# Reshaping a minibinder against a Strongyloidea F-box protein

The target, an F-box domain-containing protein from Strongyloidea, possibly a single domain: MLNDLPSHILLRIYQLLEPKELKLLRAVQRRDYNFITKYRKCLRRTSVMIRLRAEEHGLVIDVYKAQFSLDKPRRFAILSSELDELWRFKELAVKGLILESAADGEIPLLFQAASLLPLDTECSLTFKSLCFSDSNISELLRLLGQIQSIPLLKLHIIPEDISALGISYAVVA

The starting binder: SREIIDEMEKLLEEFKEKVRSQGDDSLRARQKINWIEITIKLAIVARASGVSAASLELMEEFIKRIIQ

Modelled complex:
Amino acid sequence: MLNDLPSHILLRIYQLLEPKELKLLRAVQRRDYNFITKYRKCLRRTSVMIRLRAEEHGLVIDVYKAQFSLDKPRRFAILSSELDELWRFKELAVKGLILESAADGEIPLLFQAASLLPLDTECSLTFKSLCFSDSNISELLRLLGQIQSIPLLKLHIIPEDISALGISYAVVA
Amino acid sequence: SREIIDEMEKLLEEFKEKVRSQGDDSLRARQKINWIEITIKLAIVARASGVSAASLELMEEFIKRIIQ
């Protein structure tokens, strides 16, 4: 019966479903798997906050539920050569992004990875423990151009001049 | 390099006056102002972190593209 419906009617029906219901439908039939995969961006997606931390040889990725940031995140680790592993997050809607680097982390890798995530059109952005340099400005600007609206910007960056004044630089947009 | 940030702030104020004088209350105009403001805030932090004048000029060019 559902298999006989035109795609635009089926899409309207599936747009009423919660993400967990869509997951169940994908498990039942190959047609539903293909249809839901094809129209993923038009369907309800699980909203998350993602923390990316650049380390010496890769990334640590923490995925939080958007409403309850106190919950323990689901943690993943990938090597810098494994950016294609980010496809595992394709079904999420990233409502907020925390960008962080360890002291020896690769900040250009951080921005490259951020640009591959399924960022919502309105995405809060937090920069934490980052020191900007000439090597990462172009990637930063490319990331900024992808987000249509940044309802909240937090800058927890500690450059020497600002830190010496005893100021934690945080900006709410 | 402080001069470049002063130029960015001047571009923002000129754009705000253009929007006000045209009576433009659109979402797009507000988004552009927000983008420019965020870019300037990041440029201030970038300058404090020691980025070159050439990099700050890239950020100014980004603002100019938003204004277009």

The target site is largely hydrophobic. Binder Leu42, on helix 2, sits against target Phe127, Phe132 and nearby leucines, while binder helix 3 lies along the target helix bearing Ile137, Leu141 and Leu144. Below, residues numbered above 100 are the target's and all others are the binder's.

All structures and outcomes here come from a model, not from experiment. Each candidate is built from and compared with the incumbent, the best design so far. Replacements come in groups, so individual effects can only be inferred.

## Lys41 to His, Ala46 to Ser, Phe62 to Leu

On helix 2, Lys41 grazes Val171 and Val172, and Ala46 grazes Phe132 and Ile137. On helix 3, Phe62 covers Leu141, Leu144 and Gly145. How does this candidate fare?

Prediction: Binding is much weaker in the model. His41 meets Val171 and Ser46 changes little, but Leu62 retains only Leu144. The ring may be needed to span the shallow surface at Gly145.

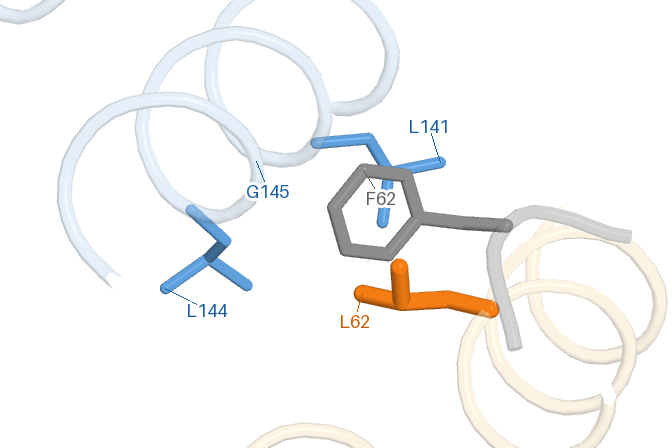
Phe62 to Leu beside Leu141, Leu144 and Gly145, with the old side chain gray, the new one orange and target residues blue. The close-ups each come from a single predicted structure, whose polar contacts are dashed; a bond that most other predictions lack is treated as absent in the text.

## Lys41 to Tyr, Leu42 to Val, Val51 to Ile

Lys41 is peripheral, while Leu42 contacts Phe127, Phe132, Leu140, Leu144 and Leu155. Val51, in the loop between helices 2 and 3, rests on Phe132, Ser133 and Ile137. What follows?

Prediction: The candidate underperforms badly in silico. Tyr41 reaches Ile157 and Ile51 trades Phe132 for Asp134. Val42 keeps only Phe132, probably leaving the hydrophobic pocket underfilled.

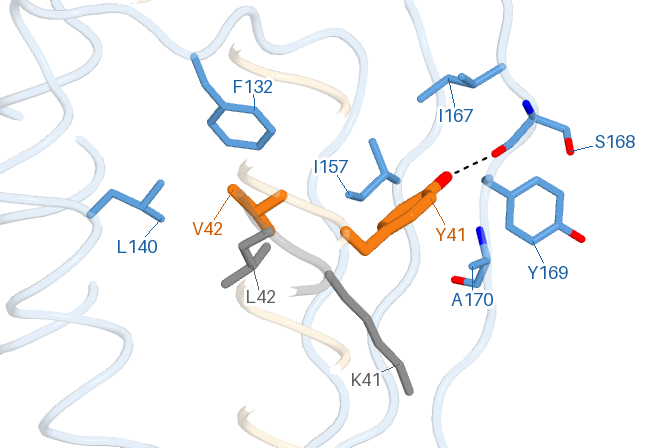
Leu42 to Val and Lys41 to Tyr, near Phe132, Leu140 and Ile157.

## Gln31 to Phe, Trp35 to Arg, Leu58 to Phe

On helix 2, Gln31 has no steady partner and Trp35 leans on Gln148. Leu58, on helix 3, brushes Ser138 and Leu141. Does the ranking move?

Prediction: The set is predicted to be neutral, and the incumbent stays. Phe31 meets Gln148 and Pro151, Arg35 hydrogen-bonds to the backbone of Ile147, Ile150 and Pro151, and Phe58 settles against Ser138 and Leu141. Phe62 loses Gly145, but the contacts do not clearly explain why the gains bring nothing.

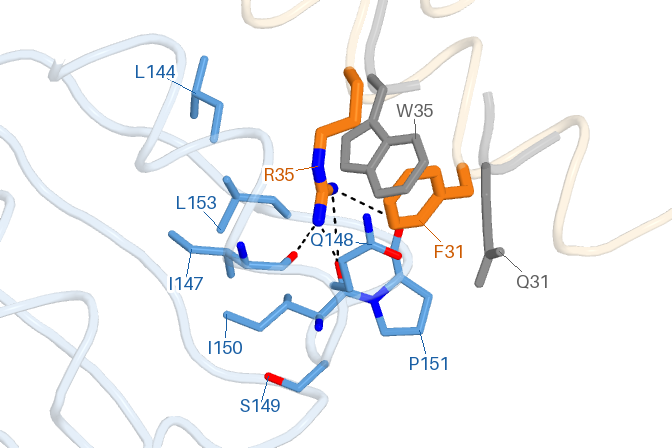
Trp35 to Arg and Gln31 to Phe, near Ile147, Gln148 and Pro151.

## Asn34 to Ile, Trp35 to Leu, Ser52 to Ala

Asn34, on helix 2, lacks a steady contact, Trp35 touches Gln148, and the loop residue Ser52 hydrogen-bonds to Asp134 through side chain and backbone. What do aliphatic replacements do?

Prediction: Predicted binding is weaker, and the binder shifts. Ile34 finds Leu152 and Leu35 moves to Leu144. Ala52 keeps only the backbone bond, so the missing hydroxyl may contribute.

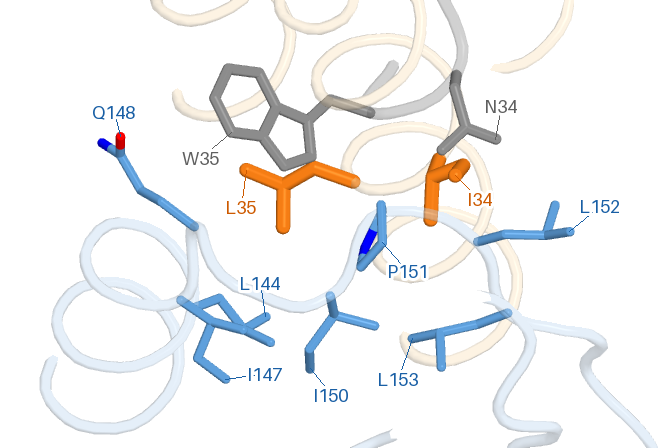
Trp35 to Leu and Asn34 to Ile, near Leu144, Gln148 and Leu152.

## Ala46 to Asn, Ser52 to Glu, Phe62 to Leu

Ala46 lies near Phe132, Ser52 bonds to Asp134, and Phe62 covers the target helix. What is the effect?

Prediction: The candidate is far less likely to bind, by the model, which cannot place it reliably. Glu52 would bring negative charge to Asp134, and the ring at 62 is again absent.

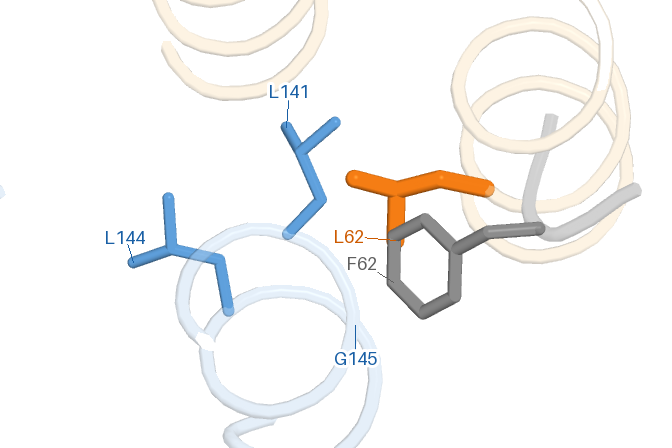
Phe62 to Leu, with Leu141, Leu144 and Gly145.

## Asn34 to Leu, Ser55 to Gly, Phe62 to Asn

Asn34 is unengaged and Phe62 lies on Leu141 and Leu144. Ser55, on helix 3, bonds to Asp134 and touches Ile137. How does the interface respond?

Prediction: The set is predicted to be strongly deleterious, with no dependable binding arrangement. Glycine removes a hydrogen-bonding side chain and may loosen the helix, while asparagine is a poor match for leucines.

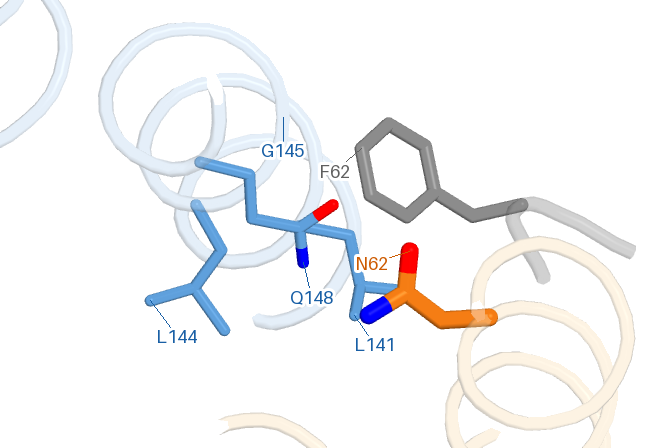
Phe62 to Asn, near Leu141, Leu144 and Gly145.

## Leu42 to Glu, Leu58 to Tyr, Phe62 to Glu

Leu42 fills the pocket at Phe127 and Phe132, Leu58 skims Leu141, and Phe62 rests on it. What happens?

Prediction: Modelled binding is far weaker, and the placement is uncertain. Burying carboxylates against hydrophobic residues probably costs them their hydration with little in return.

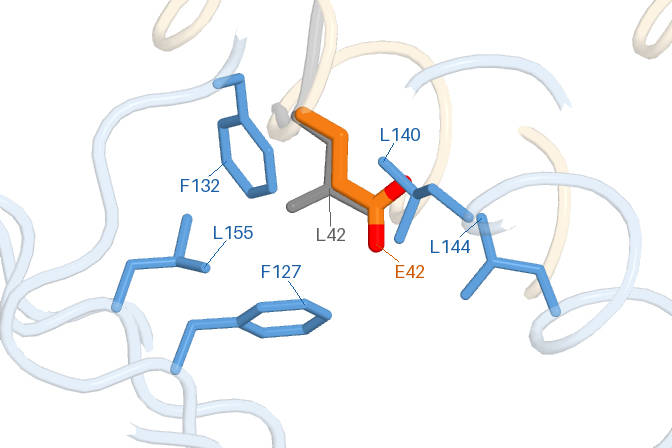
Leu42 to Glu, overlaid on the incumbent's pose, among Phe127, Phe132 and Leu144.

## Gln31 to Arg, Trp35 to Gln, Ile38 to Thr

Along helix 2, Gln31 is unengaged, Trp35 touches Gln148, and Ile38 hardly reaches Leu153. How does this combination compare?

Prediction: It outperforms the incumbent in silico, and all three replacements carry forward. Arg31 meets Gln148, Gln35 keeps that contact and bonds to the Ile147 backbone, and Thr38 touches Ile150. Asn34 now bonds to the Ile150 backbone, and Lys41 reaches Leu153. Smaller side chains at 35 and 38 may let the helix nestle against this target loop.

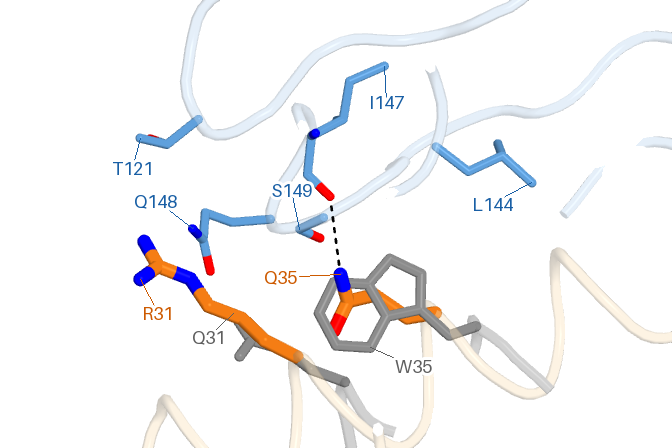
Trp35 to Gln and Gln31 to Arg, beside Ile147, Gln148 and Ser149.

## Leu42 to Phe, Ala46 to Gln, Phe62 to Leu

Leu42 occupies its pocket, Ala46 now touches Phe132, and Phe62 spans Leu141 to Gly145. What comes of redistributing bulk?

Prediction: Predicted binding is much weaker, with no trustworthy placement. Phe42 may crowd the pocket, although Leu62, shared with earlier losing candidates, could suffice as an explanation.

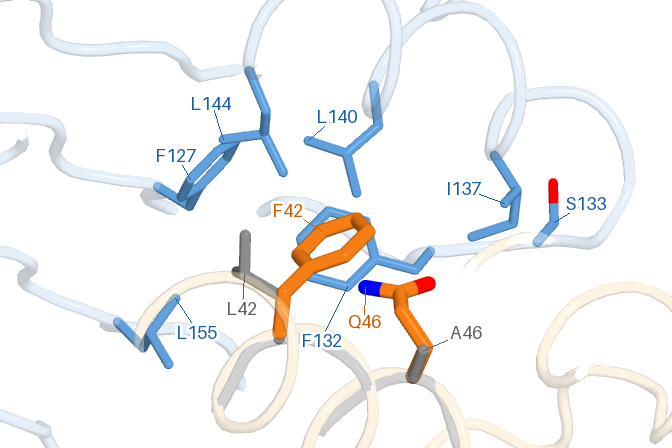
Leu42 to Phe and Ala46 to Gln, overlaid on the incumbent's pose, near Phe127, Phe132 and Ile137.

## Gln35 to Met, Ser49 to Gln, Ser55 to Lys

Gln35 bonds to the Ile147 backbone and Ser55 to Asp134. Ser49, ending helix 2, grazes Phe132 and Pro159. What do longer side chains do?

Prediction: The set is predicted to be beneficial, making this the new incumbent. Met35 gives up the hydrogen bond but nestles against Leu144 and the loop from Ile147 to Ile150, probably helped by its flexibility. Gln49 touches Cys131 and bonds to the Phe132 backbone. Lys55 lies against Asp134 and Ile137 without the serine's bond, and Arg31 gains a salt bridge to Glu122.

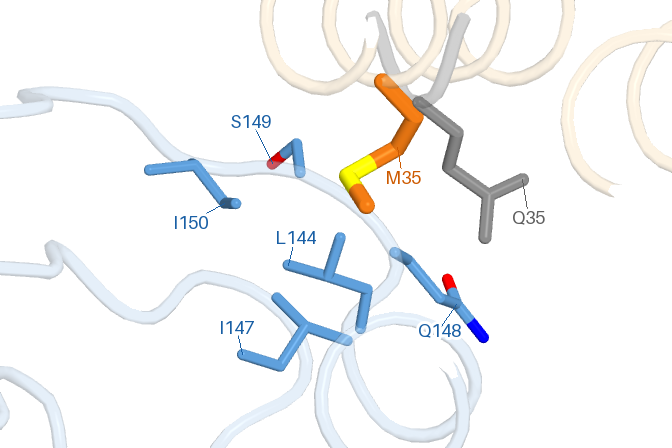
Gln35 to Met, with Leu144 and Ile147 through Ile150.

## Ala46 to Ile, Gln49 to Leu, Lys55 to Arg

Ala46 touches Phe132, Gln49 bonds to its backbone, and Lys55 rests on Asp134 and Ile137. What is the result?

Prediction: The candidate is much less likely to bind, by the model, and finds no convincing position. Leucine cannot make Gln49's side-chain hydrogen bond, which is one plausible cause.

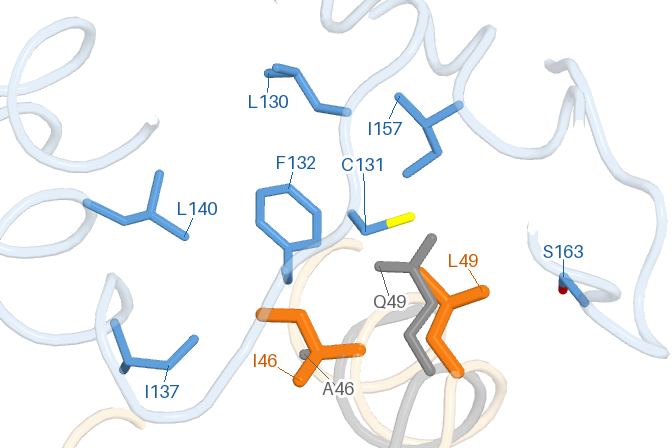
Gln49 to Leu and Ala46 to Ile, overlaid on the incumbent's pose, near Cys131, Phe132 and Ile137.

## Asn34 to Tyr, Gln49 to Met, Val51 to Leu

Asn34 and Gln49 bond to the backbone of Ile150 and Phe132 respectively, and Val51 sits against Phe132, Ser133 and Ile137. How do these replacements fare?

Prediction: Computed binding is far weaker, and the arrangement is unreliable. Losing both amides probably removes backbone anchors at opposite ends of the interface.

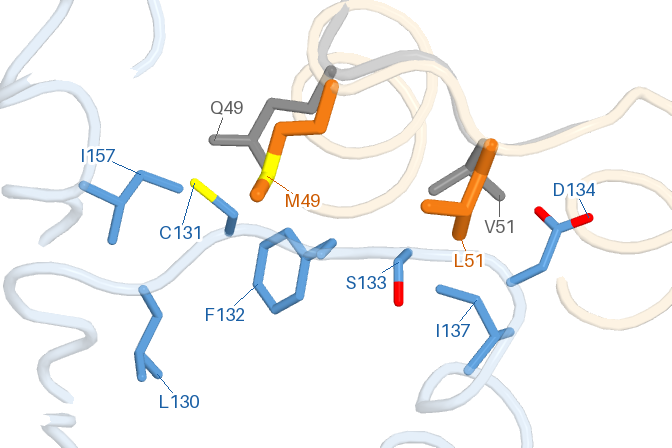
Gln49 to Met and Val51 to Leu, overlaid on the incumbent's pose, near Cys131, Phe132 and Ile137.

## Lys41 to Trp, Leu42 to Phe, Leu58 to Tyr

Lys41 contacts Leu153 and Val171, Leu42 contacts Phe127, Phe132, Leu144 and Leu153, and Leu58 skims Ser138 and Leu141. What do aromatic rings bring?

Prediction: The candidate underperforms heavily in silico. Trp41 reaches Leu155, Ile157 and Tyr169, Phe42 adds Phe111, and Tyr58 presses on Ser138 and Leu141. However, the binder moves and Arg31 loses Glu122, suggesting that the bulk displaces helix 2.

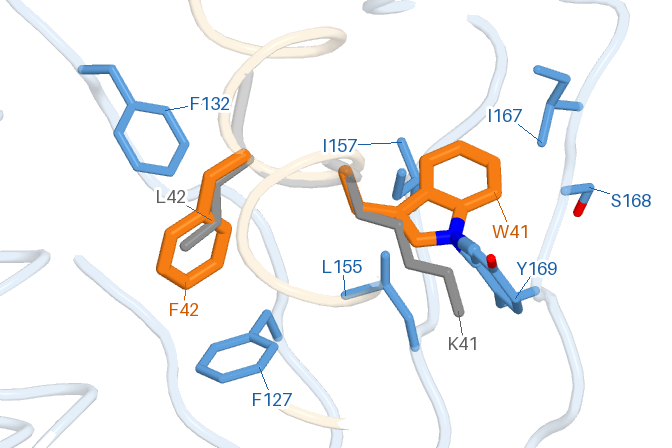
Leu42 to Phe and Lys41 to Trp, with the incumbent overlaid on the new pose, near Phe127, Phe132 and Tyr169.

## Thr38 to Arg, Lys41 to Ile, Ala46 to Ile

Thr38 touches Ile150, Lys41 touches Leu153 and Val171, and Ala46 touches Phe132. Does the balance change?

Prediction: Predicted binding is about the same, so the incumbent stays. Arg38 bonds to the backbone of Ile150, Pro151 and Ala173, Ile41 meets Leu153 and Val172, and Ile46 adds Ile137. Leu42 and Val45 lose Phe132, perhaps cancelling the gains. Isoleucine at 46 can thus be tolerated.

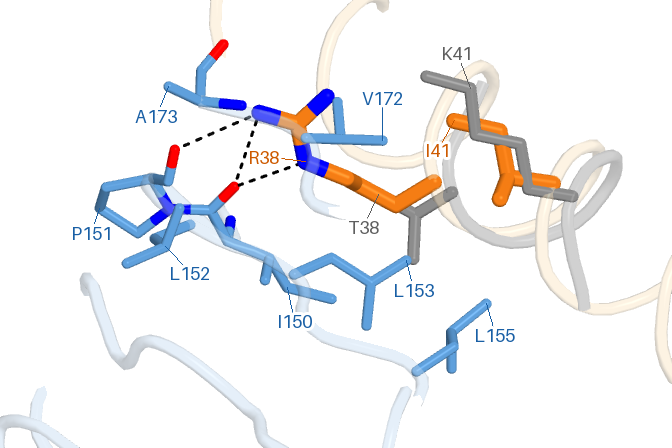
Thr38 to Arg and Lys41 to Ile, near Ile150, Pro151, Leu153 and Ala173.

## Thr38 to Asn, Val51 to Ala, Leu58 to Lys

Thr38 rests on Ile150, Val51 on Phe132, Ser133 and Ile137, and Leu58 lies near Leu141. Where does this candidate land?

Prediction: The set is predicted to be deleterious. Asn38 meets Leu155 instead, Lys58 stays marginal, and Arg31 loses its bonds to Glu122 and Gln148. Ala51 only brushes the target, probably being too short to fill valine's space.

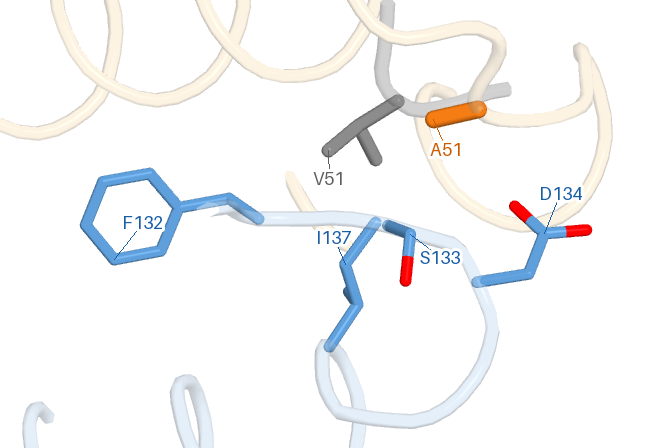
Val51 to Ala, beside Phe132, Ser133, Asp134 and Ile137.

## Asn34 to Val, Leu42 to Ile, Leu58 to Phe

Asn34 bonds to the Ile150 backbone, Leu42 fills its pocket, and Leu58 grazes Ser138 and Leu141. How does the model respond?

Prediction: Modelled binding is much weaker, and the binder shifts. Val34 has no steady partner, Phe58 hardly engages, and Arg31 loses Glu122 and Gln148. Ile42 keeps only Phe127 and Phe132. Since it matches leucine in size, branching pattern may matter here.

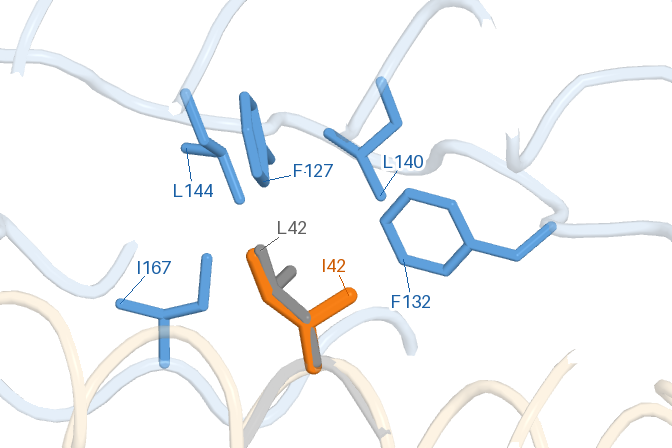
Leu42 to Ile, with the incumbent overlaid on the new pose, among Phe127, Phe132 and Leu144.

## The resulting design

The best design overall: SREIIDEMEKLLEEFKEKVRSQGDDSLRARRKINMIETTIKLAIVARAQGVSAAKLELMEEFIKRIIQ

It carries Gln31 to Arg, Trp35 to Met, Ile38 to Thr, Ser49 to Gln and Ser55 to Lys. It far outperforms the start in silico, and the model is confident of its interface.

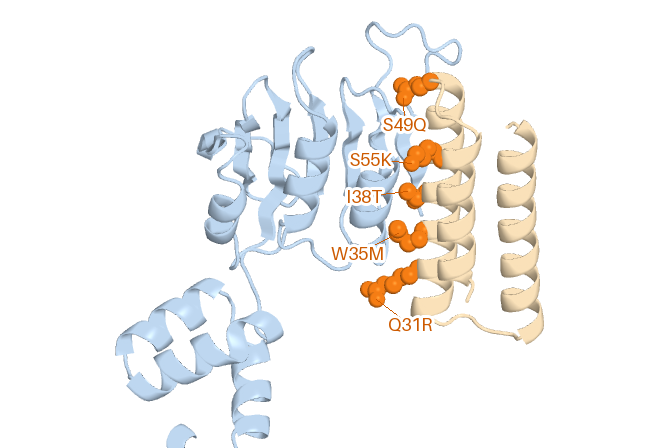
The final complex, with the target pale blue, the binder pale orange and side chains that differ from the start as orange spheres.

## What this target wants

The predictions favor a hydrophobic center, with leucine at binder position 42 against Phe127, Phe132 and Leu144, and phenylalanine at 62 across Leu141, Leu144 and Gly145. Every candidate altering either fares far worse, though always with other replacements. Val45, Val51 and Met59 extend this surface.

Along the target loop from Ile147 to Ile150, they favor flexible Met35, compact Thr38 and an Asn34 that bonds to the backbone, with Arg31 reaching Glu122. At the other end, they favor Gln49 bonding to the Phe132 backbone, Ser52 bonding to Asp134, and Lys55 alongside.

They disfavor resizing or rebranching Leu42 or Val51, burying charge in the center, placing rings at 41, and giving up the hydrogen-bonding side chains at 34, 49 and 52. Added contacts are not enough in themselves, particularly when existing anchors are displaced.